# Editing a nanobody against a bacterial Knr4/Smi1-like protein

The target is a bacterial Knr4/Smi1-like domain-containing protein.

Target sequence: MSIVERIKKIEELDTNLKGGASEEQIIRAEKRLELKFPEEYKDYVKEFGAISFLGNEWTGLNVDGYLNVVNMTEEERALNEFFPKKYFVIENIGVDRMLVISDEKGKIYTIQYDKKELICNSLSEYLDICLEEN

Starting nanobody, numbered sequentially: QVQLQESGGGLVQPGGSLRLSCAASGFSINNYIMSWVRQAPGEGREWVSSIYGKLNVTWYADSVKGRFTIARDNVKNTLYLLMDSLKSDDTAVYYCAKQRSTSRPDDYDYWGQGTQVTVSS

Predicted structure:
Amino acid sequence: MSIVERIKKIEELDTNLKGGASEEQIIRAEKRLELKFPEEYKDYVKEFGAISFLGNEWTGLNVDGYLNVVNMTEEERALNEFFPKKYFVIENIGVDRMLVISDEKGKIYTIQYDKKELICNSLSEYLDICLEEN
Amino acid sequence: QVQLQESGGGLVQPGGSLRLSCAASGFSINNYIMSWVRQAPGEGREWVSSIYGKLNVTWYADSVKGRFTIARDNVKNTLYLLMDSLKSDDTAVYYCAKQRSTSRPDDYDYWGQGTQVTVSS
């Protein structure tokens, strides 16, 4: 089941009022961040833009403010000298500088100051963590 | 109807220990960042500790590191604060609080009534 189909089934899902991102918006974001988004992240932002559910707020595109992935990632890159190149922010946990970030292959990590830990291998697996399906 | 109810406060001598409990209903504590916040007489609120069950991570204020432990029991839906090596400066009303969502630091949408901890010789 695709990540898009799984997200559509979430109860109490909040999606971006402006809808999903265009391919052009994705290409511009990749240029601005100097990276390539993993396929699942592109599928997610194309369909939904950004989502909130069960206390989680994921970054996305076609959204203004702090949930915009370019805005969030650029701000955190500037604030943390240890923020690794070719990574982008999925979710700001909002406590003691902890972030959930993704590399270009879709592996998901936490980062807090200079400490980075792999927590799962795809956005779909991160969705499992958010939904407590494992 | 979200409810948070603290218990376990009391009077204790310096160097003593207490365990605070916060029984939660109306939501799963595992899904949200849960925090202990304290307020001494005449002072502002001071964040003490947080736990996020989804990522199994905990955080502590510098003033309590090494002395306090935050924990949870998902079956009982109960948050704990284990306090050791208590000092007079720890005297306060202790509140448990639920954060509205990730990305919203210090945005607590529900609070308990508080439980008094008094450390005196």
């Amino acid at each position: 089941m695709s990540i898009v189909e799984r997200i559509k089934k979430i109860e109490e899902l909040d999606t971006n009022l402006k809808g999903g991102a265009s391919e052009e918006q994705i290409i511009r974001a990749e240029k601005r961040l100097e990276l390539k988004f993993p396929e699942e992240y592109k599928d997610y932002v194309k369909e939904f833009g950004a989502i909130s559910f069960l206390g989680n707020e994921w970054t996305g595109l076609n959204v203004d403010g702090y949930l915009n992935v370019v805005n969030m990632t650029e701000e955190e890159r500037a604030l943390n000298e240890f923020f690794p190149k070719k990574y982008f922010v999925i979710e700001n946990i909002g406590v003691d500088r902890m972030l959930v970030i993704s590399d270009e292959k879709g592996k998901i990590y936490t980062i807090q100051y200079d400490k980075k830990e792999l927590i799962c291998n795809s956005l779909s697996e991160y969705l499992d963590i958010c939904l407590e399906e494992n | 109807q979200v409810q948070l109810q603290e218990s376990g406060g009391g009077l204790v001598q310096p160097g003593g220990s207490l365990r605070l409990s916060c029984a939660a209903s109306g939501f799963s504590i595992n899904n949200y960042i849960m925090s202990w916040v304290r307020q001494a007489p005449g002072e502002g609120r001071e964040w003490v500790s947080s736990i996020y069950g989804k990522l199994n991570v905990t955080w502590y204020a510098d003033s309590v590191k090494g002395r306090f432990t935050i924990a949870r029991d998902n079956v009982k839906n109960t948050l704990y604060l284990l306090m050791d090596s208590l000092k007079s400066d720890d005297t306060a009303v202790y509140y448990c609080a639920k954060q509205r969502s990730t990305s919203r630091p210090d945005d607590y949408d529900y609070w308990g009534q508080g439980t008094q901890v008094t450390v005196s010789s």

All structures and outcomes here are computational predictions, not measurements.

## Design 1

The binder is modified through serine 28 to threonine, asparagine 30 to serine and tyrosine 52 to aspartate, and its predicted affinity falls sharply. No reliable complex emerges. Originally, CDR1's Asn30 hydrogen-bonds to target Glu132, while CDR2's Tyr52 bonds to target Asn56 and rests against Ile93, a nonpolar contact that aspartate probably cannot replace.

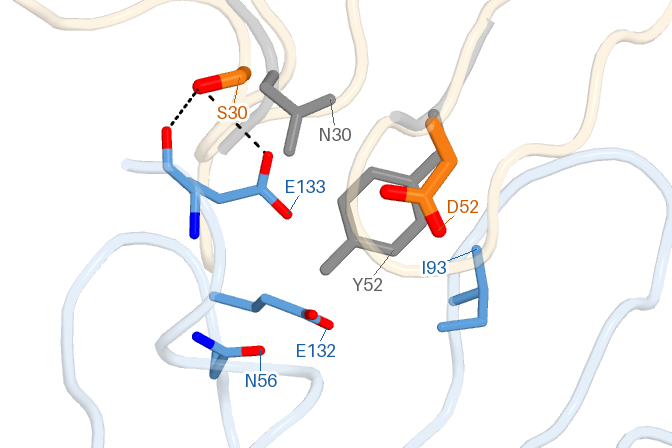
Asparagine 30 to serine and tyrosine 52 to aspartate (old side chains gray, new orange), with target Asn56, Ile93 and Glu132 (blue). Only one of the repeated predictions is pictured each time, with dashes for its possible hydrogen bonds; the text goes by what most predictions agree on, which may be fewer bonds.

## Design 2

With valine 57 to alanine and serine 103 to glycine, predicted affinity rises above that of the starting nanobody. CDR2's Ala57 still touches target Met98. In CDR3, Gly103 gives up packing against target Glu57 and Tyr66 but extends backbone hydrogen bonding from Asn92 to Ile93, perhaps through greater flexibility. This becomes the working design.

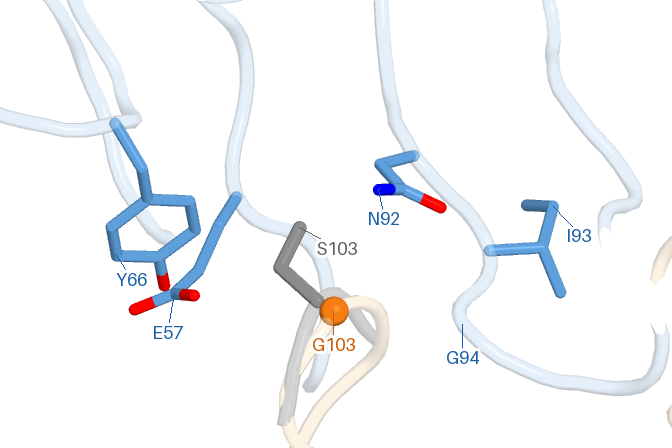
Serine 103 to glycine, with target Asn92 and Ile93.

## Design 3

If glycine 103 to serine and arginine 104 to glutamine are introduced, binding is expected to weaken. Binder position 103 loses its backbone bond to target Ile93. Neutral Gln104 hydrogen-bonds to target Tyr66 but cannot keep arginine's salt bridge with Glu57.

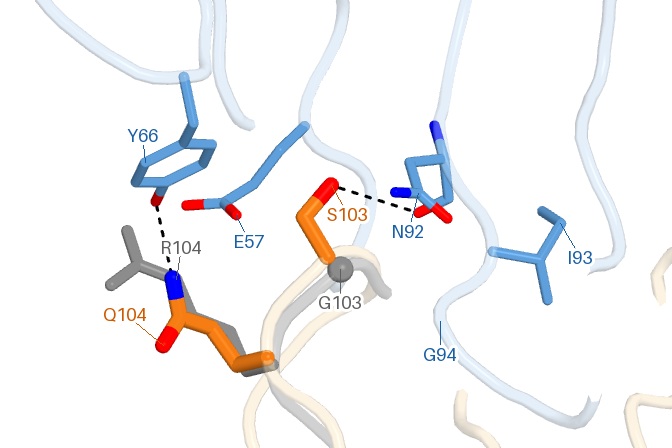
Glycine 103 to serine and arginine 104 to glutamine, with target Glu57, Tyr66 and Ile93.

## Design 4

With tyrosine 32 to isoleucine, leucine 55 to tyrosine and glycine 103 to glutamate, the modelled nanobody binds far less tightly. Its placement is uncertain. In the working design, Tyr32 lies against target Leu54 and Gly55, and Leu55 against target Ile93. Reshaping these contacts, or adding negative charge near target Glu57, may be responsible.

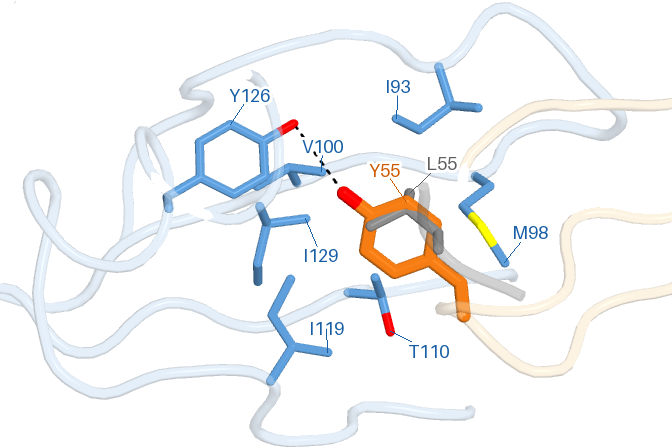
Leucine 55 to tyrosine, with target Ile93, Val100 and Ile119.

## Design 5

The edits are tyrosine 32 to phenylalanine, tyrosine 52 to aspartate and arginine 100 to lysine, and predicted affinity drops steeply. No dependable pose results. The edits at 32 and 100 are conservative, so suspicion falls on removing the binder's Tyr52 from target Asn56 and Ile93, although that change is not isolated.

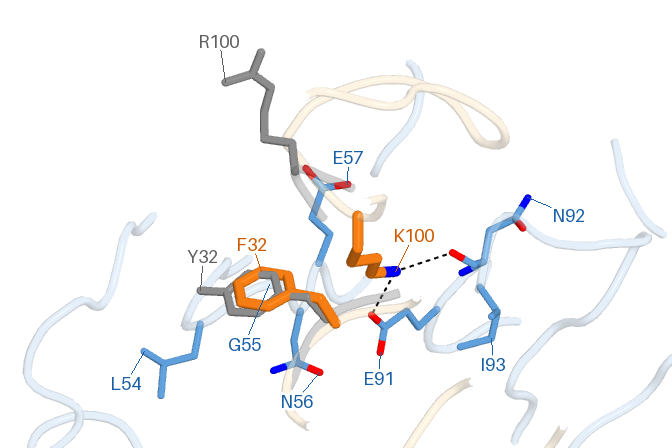
Tyrosine 32 to phenylalanine and arginine 100 to lysine, with target Leu54 and Gly55.

## Design 6

The variant carrying serine 28 to asparagine, asparagine 31 to glutamine and isoleucine 33 to asparagine sinks far below the working design in computed affinity. CDR1 loosens: Gln31 only grazes target Leu54, and Asn33 loses isoleucine's packing against target Val95, plausibly because an amide suits that hydrophobic surface poorly. Position 28 makes no lasting contact either way.

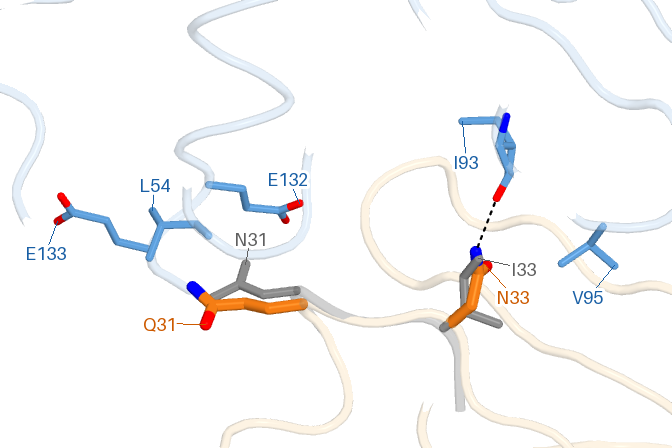
Asparagine 31 to glutamine and isoleucine 33 to asparagine, with target Leu54 and Val95.

## Design 7

If glutamine 99 to arginine, threonine 102 to asparagine and glycine 103 to serine enter CDR3, predicted binding improves. The longer Arg99 reaches the backbone of target Gly94. Asn102 adds a backbone bond to that glycine while keeping bonds to target Gly55 and Glu91. Ser103 trades its bonds to target Asn92 and Ile93 for Glu57, which also bonds to binder Ser101 but loses its salt bridge with binder Arg104. All three edits are carried forward.

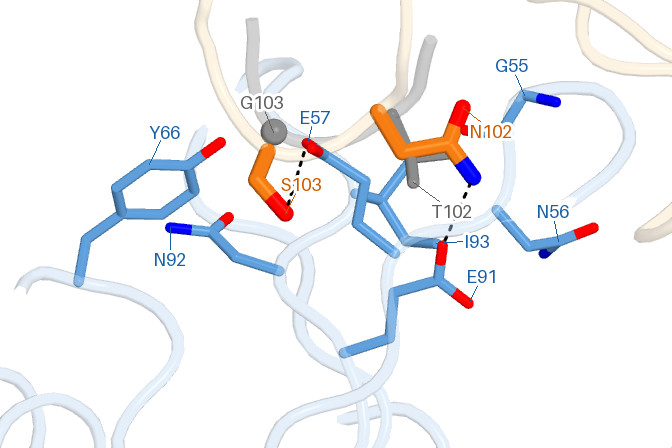
Threonine 102 to asparagine and glycine 103 to serine, with target Gly55, Glu57 and Glu91.

## Design 8

With serine 101 to arginine, asparagine 102 to aspartate and serine 103 to glutamate, the nanobody is predicted to bind much less tightly. It cannot be placed reliably. The replaced residues hydrogen-bond to target Glu57 and Glu91, which would probably repel the new carboxylates.

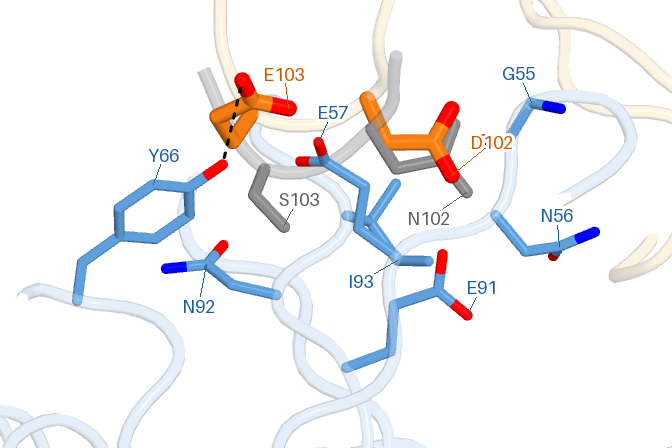
Asparagine 102 to aspartate and serine 103 to glutamate, with target Glu57 and Glu91.

## Design 9

The binder is altered through tyrosine 52 to valine and tryptophan 59 to valine, and its computed affinity falls greatly. In CDR2, Val52 still meets target Ile93 but cannot bond to Asn56, while Val59 no longer reaches target Ile93 or Met98. Binder Lys54 exchanges its bonds to the target backbone for Tyr126 and a Glu91 salt bridge, apparently without compensating for the missing rings.

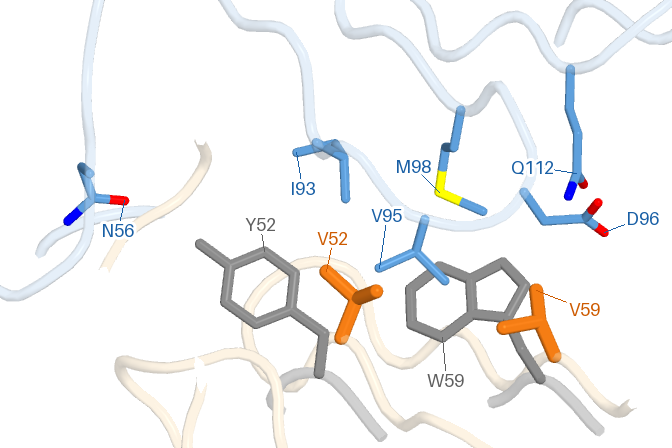
Tyrosine 52 to valine and tryptophan 59 to valine, with target Asn56, Ile93 and Met98.

## Design 10

For the variant with lysine 54 to tryptophan and serine 101 to asparagine, predicted affinity lies far below the working design's. No trustworthy complex is obtained. The binder's Lys54 normally bonds to target Asn56 and the backbones of Leu54 and Cys130, a network that a bulky indole probably cannot reproduce.

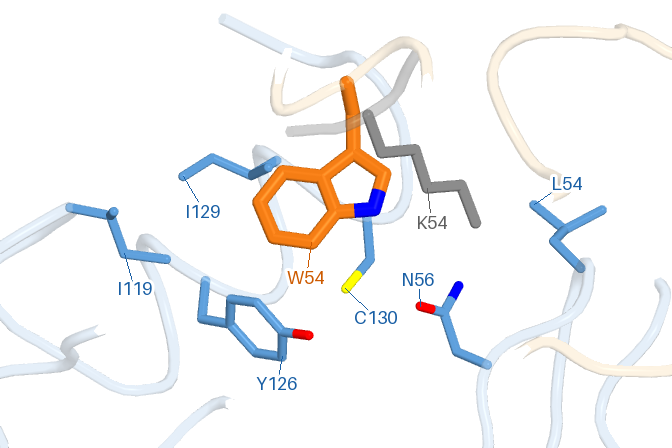
Lysine 54 to tryptophan, with target Leu54, Asn56 and Cys130.

## Design 11

If asparagine 30 to aspartate, arginine 99 to asparagine and asparagine 102 to serine are introduced, modelled binding weakens greatly. Binder positions 30 and 99 lose contact with target Asn134 and Gly94, respectively. Ser102 retains bonds to target Gly55 and Glu91 but loses the Gly94 bond and the packing against Glu91 and Ile93, suggesting that reach matters alongside polarity.

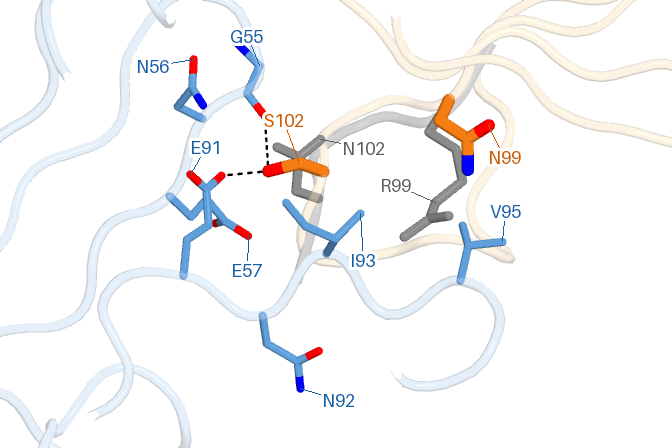
Arginine 99 to asparagine and asparagine 102 to serine, with target Gly55, Glu91 and Ile93.

## Design 12

With asparagine 31 to threonine and serine 103 to glycine, the modelled nanobody binds more tightly. Thr31 settles against target Leu54 and hydrogen-bonds to Glu132, both of which asparagine only brushes. Binder Asn30 also bonds to that glutamate. Gly103 exchanges bonds to target Glu57 for backbone pairing with Asn92 and Ile93. Either edit may contribute, and both join the working design.

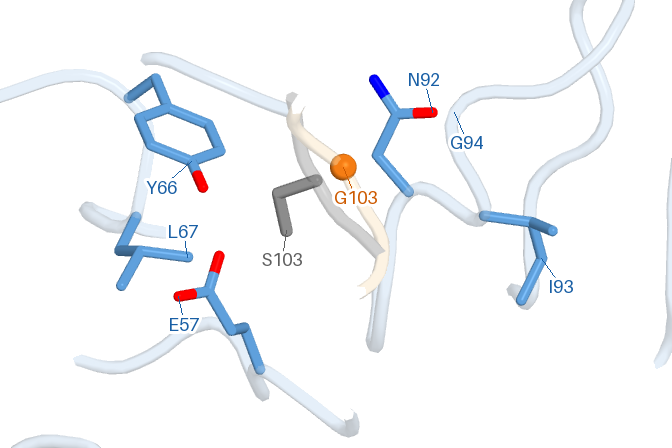
Serine 103 to glycine, with target Glu57, Asn92 and Ile93.

## Design 13

The binder receives threonine 31 to lysine and tryptophan 59 to isoleucine, and its predicted affinity falls sharply. Lys31 forms a salt bridge with target Glu133 but abandons Leu54 and Glu132. Ile59 loses target Ile93 and Met98, suggesting that hydrophobicity without breadth is insufficient. The bond from binder Arg99 to target Gly94 also disappears.

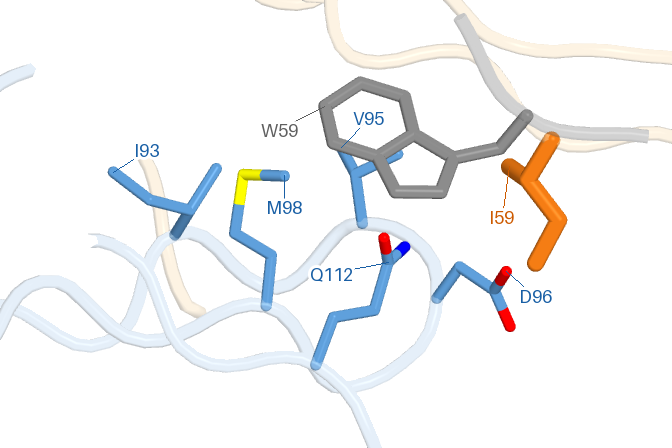
Tryptophan 59 to isoleucine, with target Ile93, Val95 and Met98.

## Design 14

The variant with asparagine 30 to serine, serine 101 to glycine and asparagine 102 to histidine falls below the working design in expected affinity. Ser30 keeps the bond to target Glu132, and His102 even adds contacts with target Gly55 and Asn56. Gly101 loses serine's packing against target Gly55 and Glu57, a possible cause, although the contacts give no clear explanation.

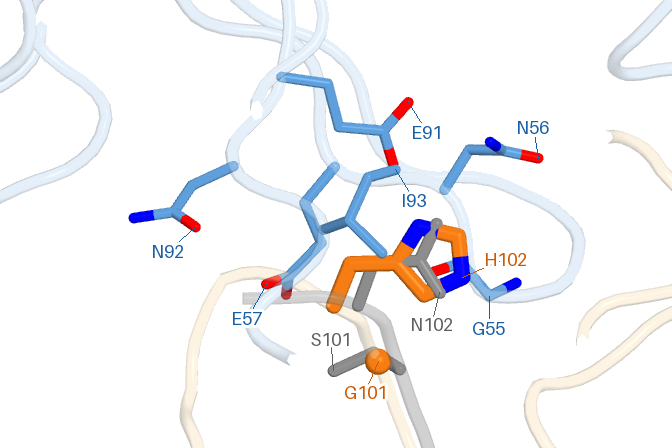
Serine 101 to glycine and asparagine 102 to histidine, with target Gly55, Glu57 and Glu91.

## Design 15

If leucine 55 to methionine, arginine 100 to lysine and serine 101 to asparagine are introduced, binding is predicted to weaken severely. Met55 only skims target Ile93 and its neighbours, and Lys100 makes no stable contact. Asn101 takes over bonds to target Gly55 and Glu91 from binder Asn102, suggesting an unfavourable shift of CDR3.

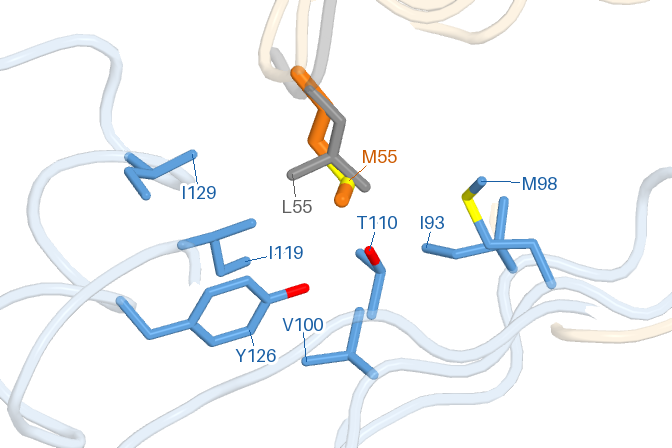
Leucine 55 to methionine, with target Ile93, Val100 and Ile129.

## Design 16

With tryptophan 59 to phenylalanine and glycine 103 to isoleucine, the modelled nanobody binds about as tightly as the working design. Phe59 loses target Ile93 but retains Val95, Asp96 and Met98. Ile103 loses the backbone bond to target Ile93 but lies against Glu57, Tyr66 and Asn92. Gains may offset losses, and neither edit is kept.

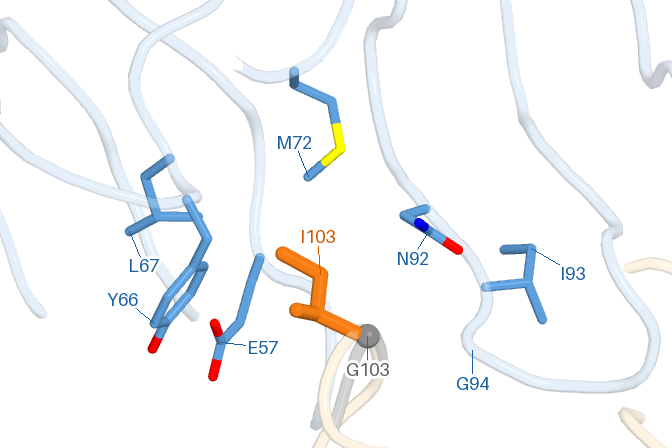
Glycine 103 to isoleucine, with target Glu57, Tyr66 and Asn92.

## What the predictions favor

Design 12 is the best overall, with predicted binding far stronger than at the start. It carries asparagine 31 to threonine, valine 57 to alanine, glutamine 99 to arginine, threonine 102 to asparagine and serine 103 to glycine.

Final sequence: QVQLQESGGGLVQPGGSLRLSCAASGFSINTYIMSWVRQAPGEGREWVSSIYGKLNATWYADSVKGRFTIARDNVKNTLYLLMDSLKSDDTAVYYCAKRRSNGRPDDYDYWGQGTQVTVSS

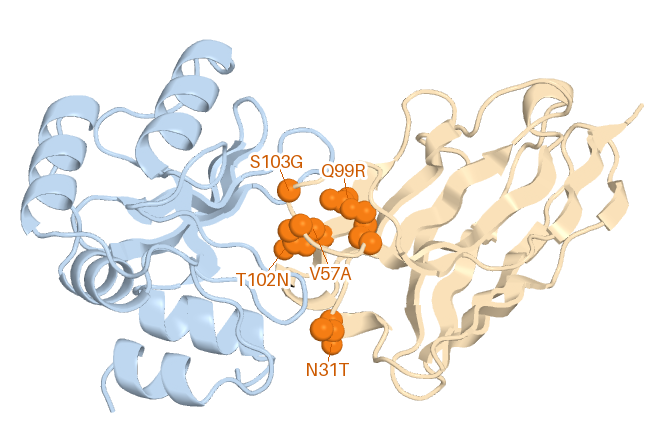
The final complex, with the target pale blue, the binder pale orange and side chains that differ from the start as orange spheres.

Because edits always come in groups, individual preferences are inferences. The predictions favor covering target Ile93, Val95 and Met98 with the binder's aliphatic Ile33 and Leu55 and aromatic rings at 52 and 59. Beside this patch, they favor binder Tyr32 against target Leu54, small polar residues at 30 and 31 for target Glu132, and lysine at 54 to bond with the target backbone.

In CDR3, they favor the long Arg99, a small Ser101, and Asn102, which both packs and bonds with target Glu91. Glycine at 103 suits backbone pairing, although serine and isoleucine are accommodated in some combinations. They argue against acidic residues at binder positions 52, 102 and 103, aliphatic replacements at 59, tryptophan at 54 and larger side chains at 101.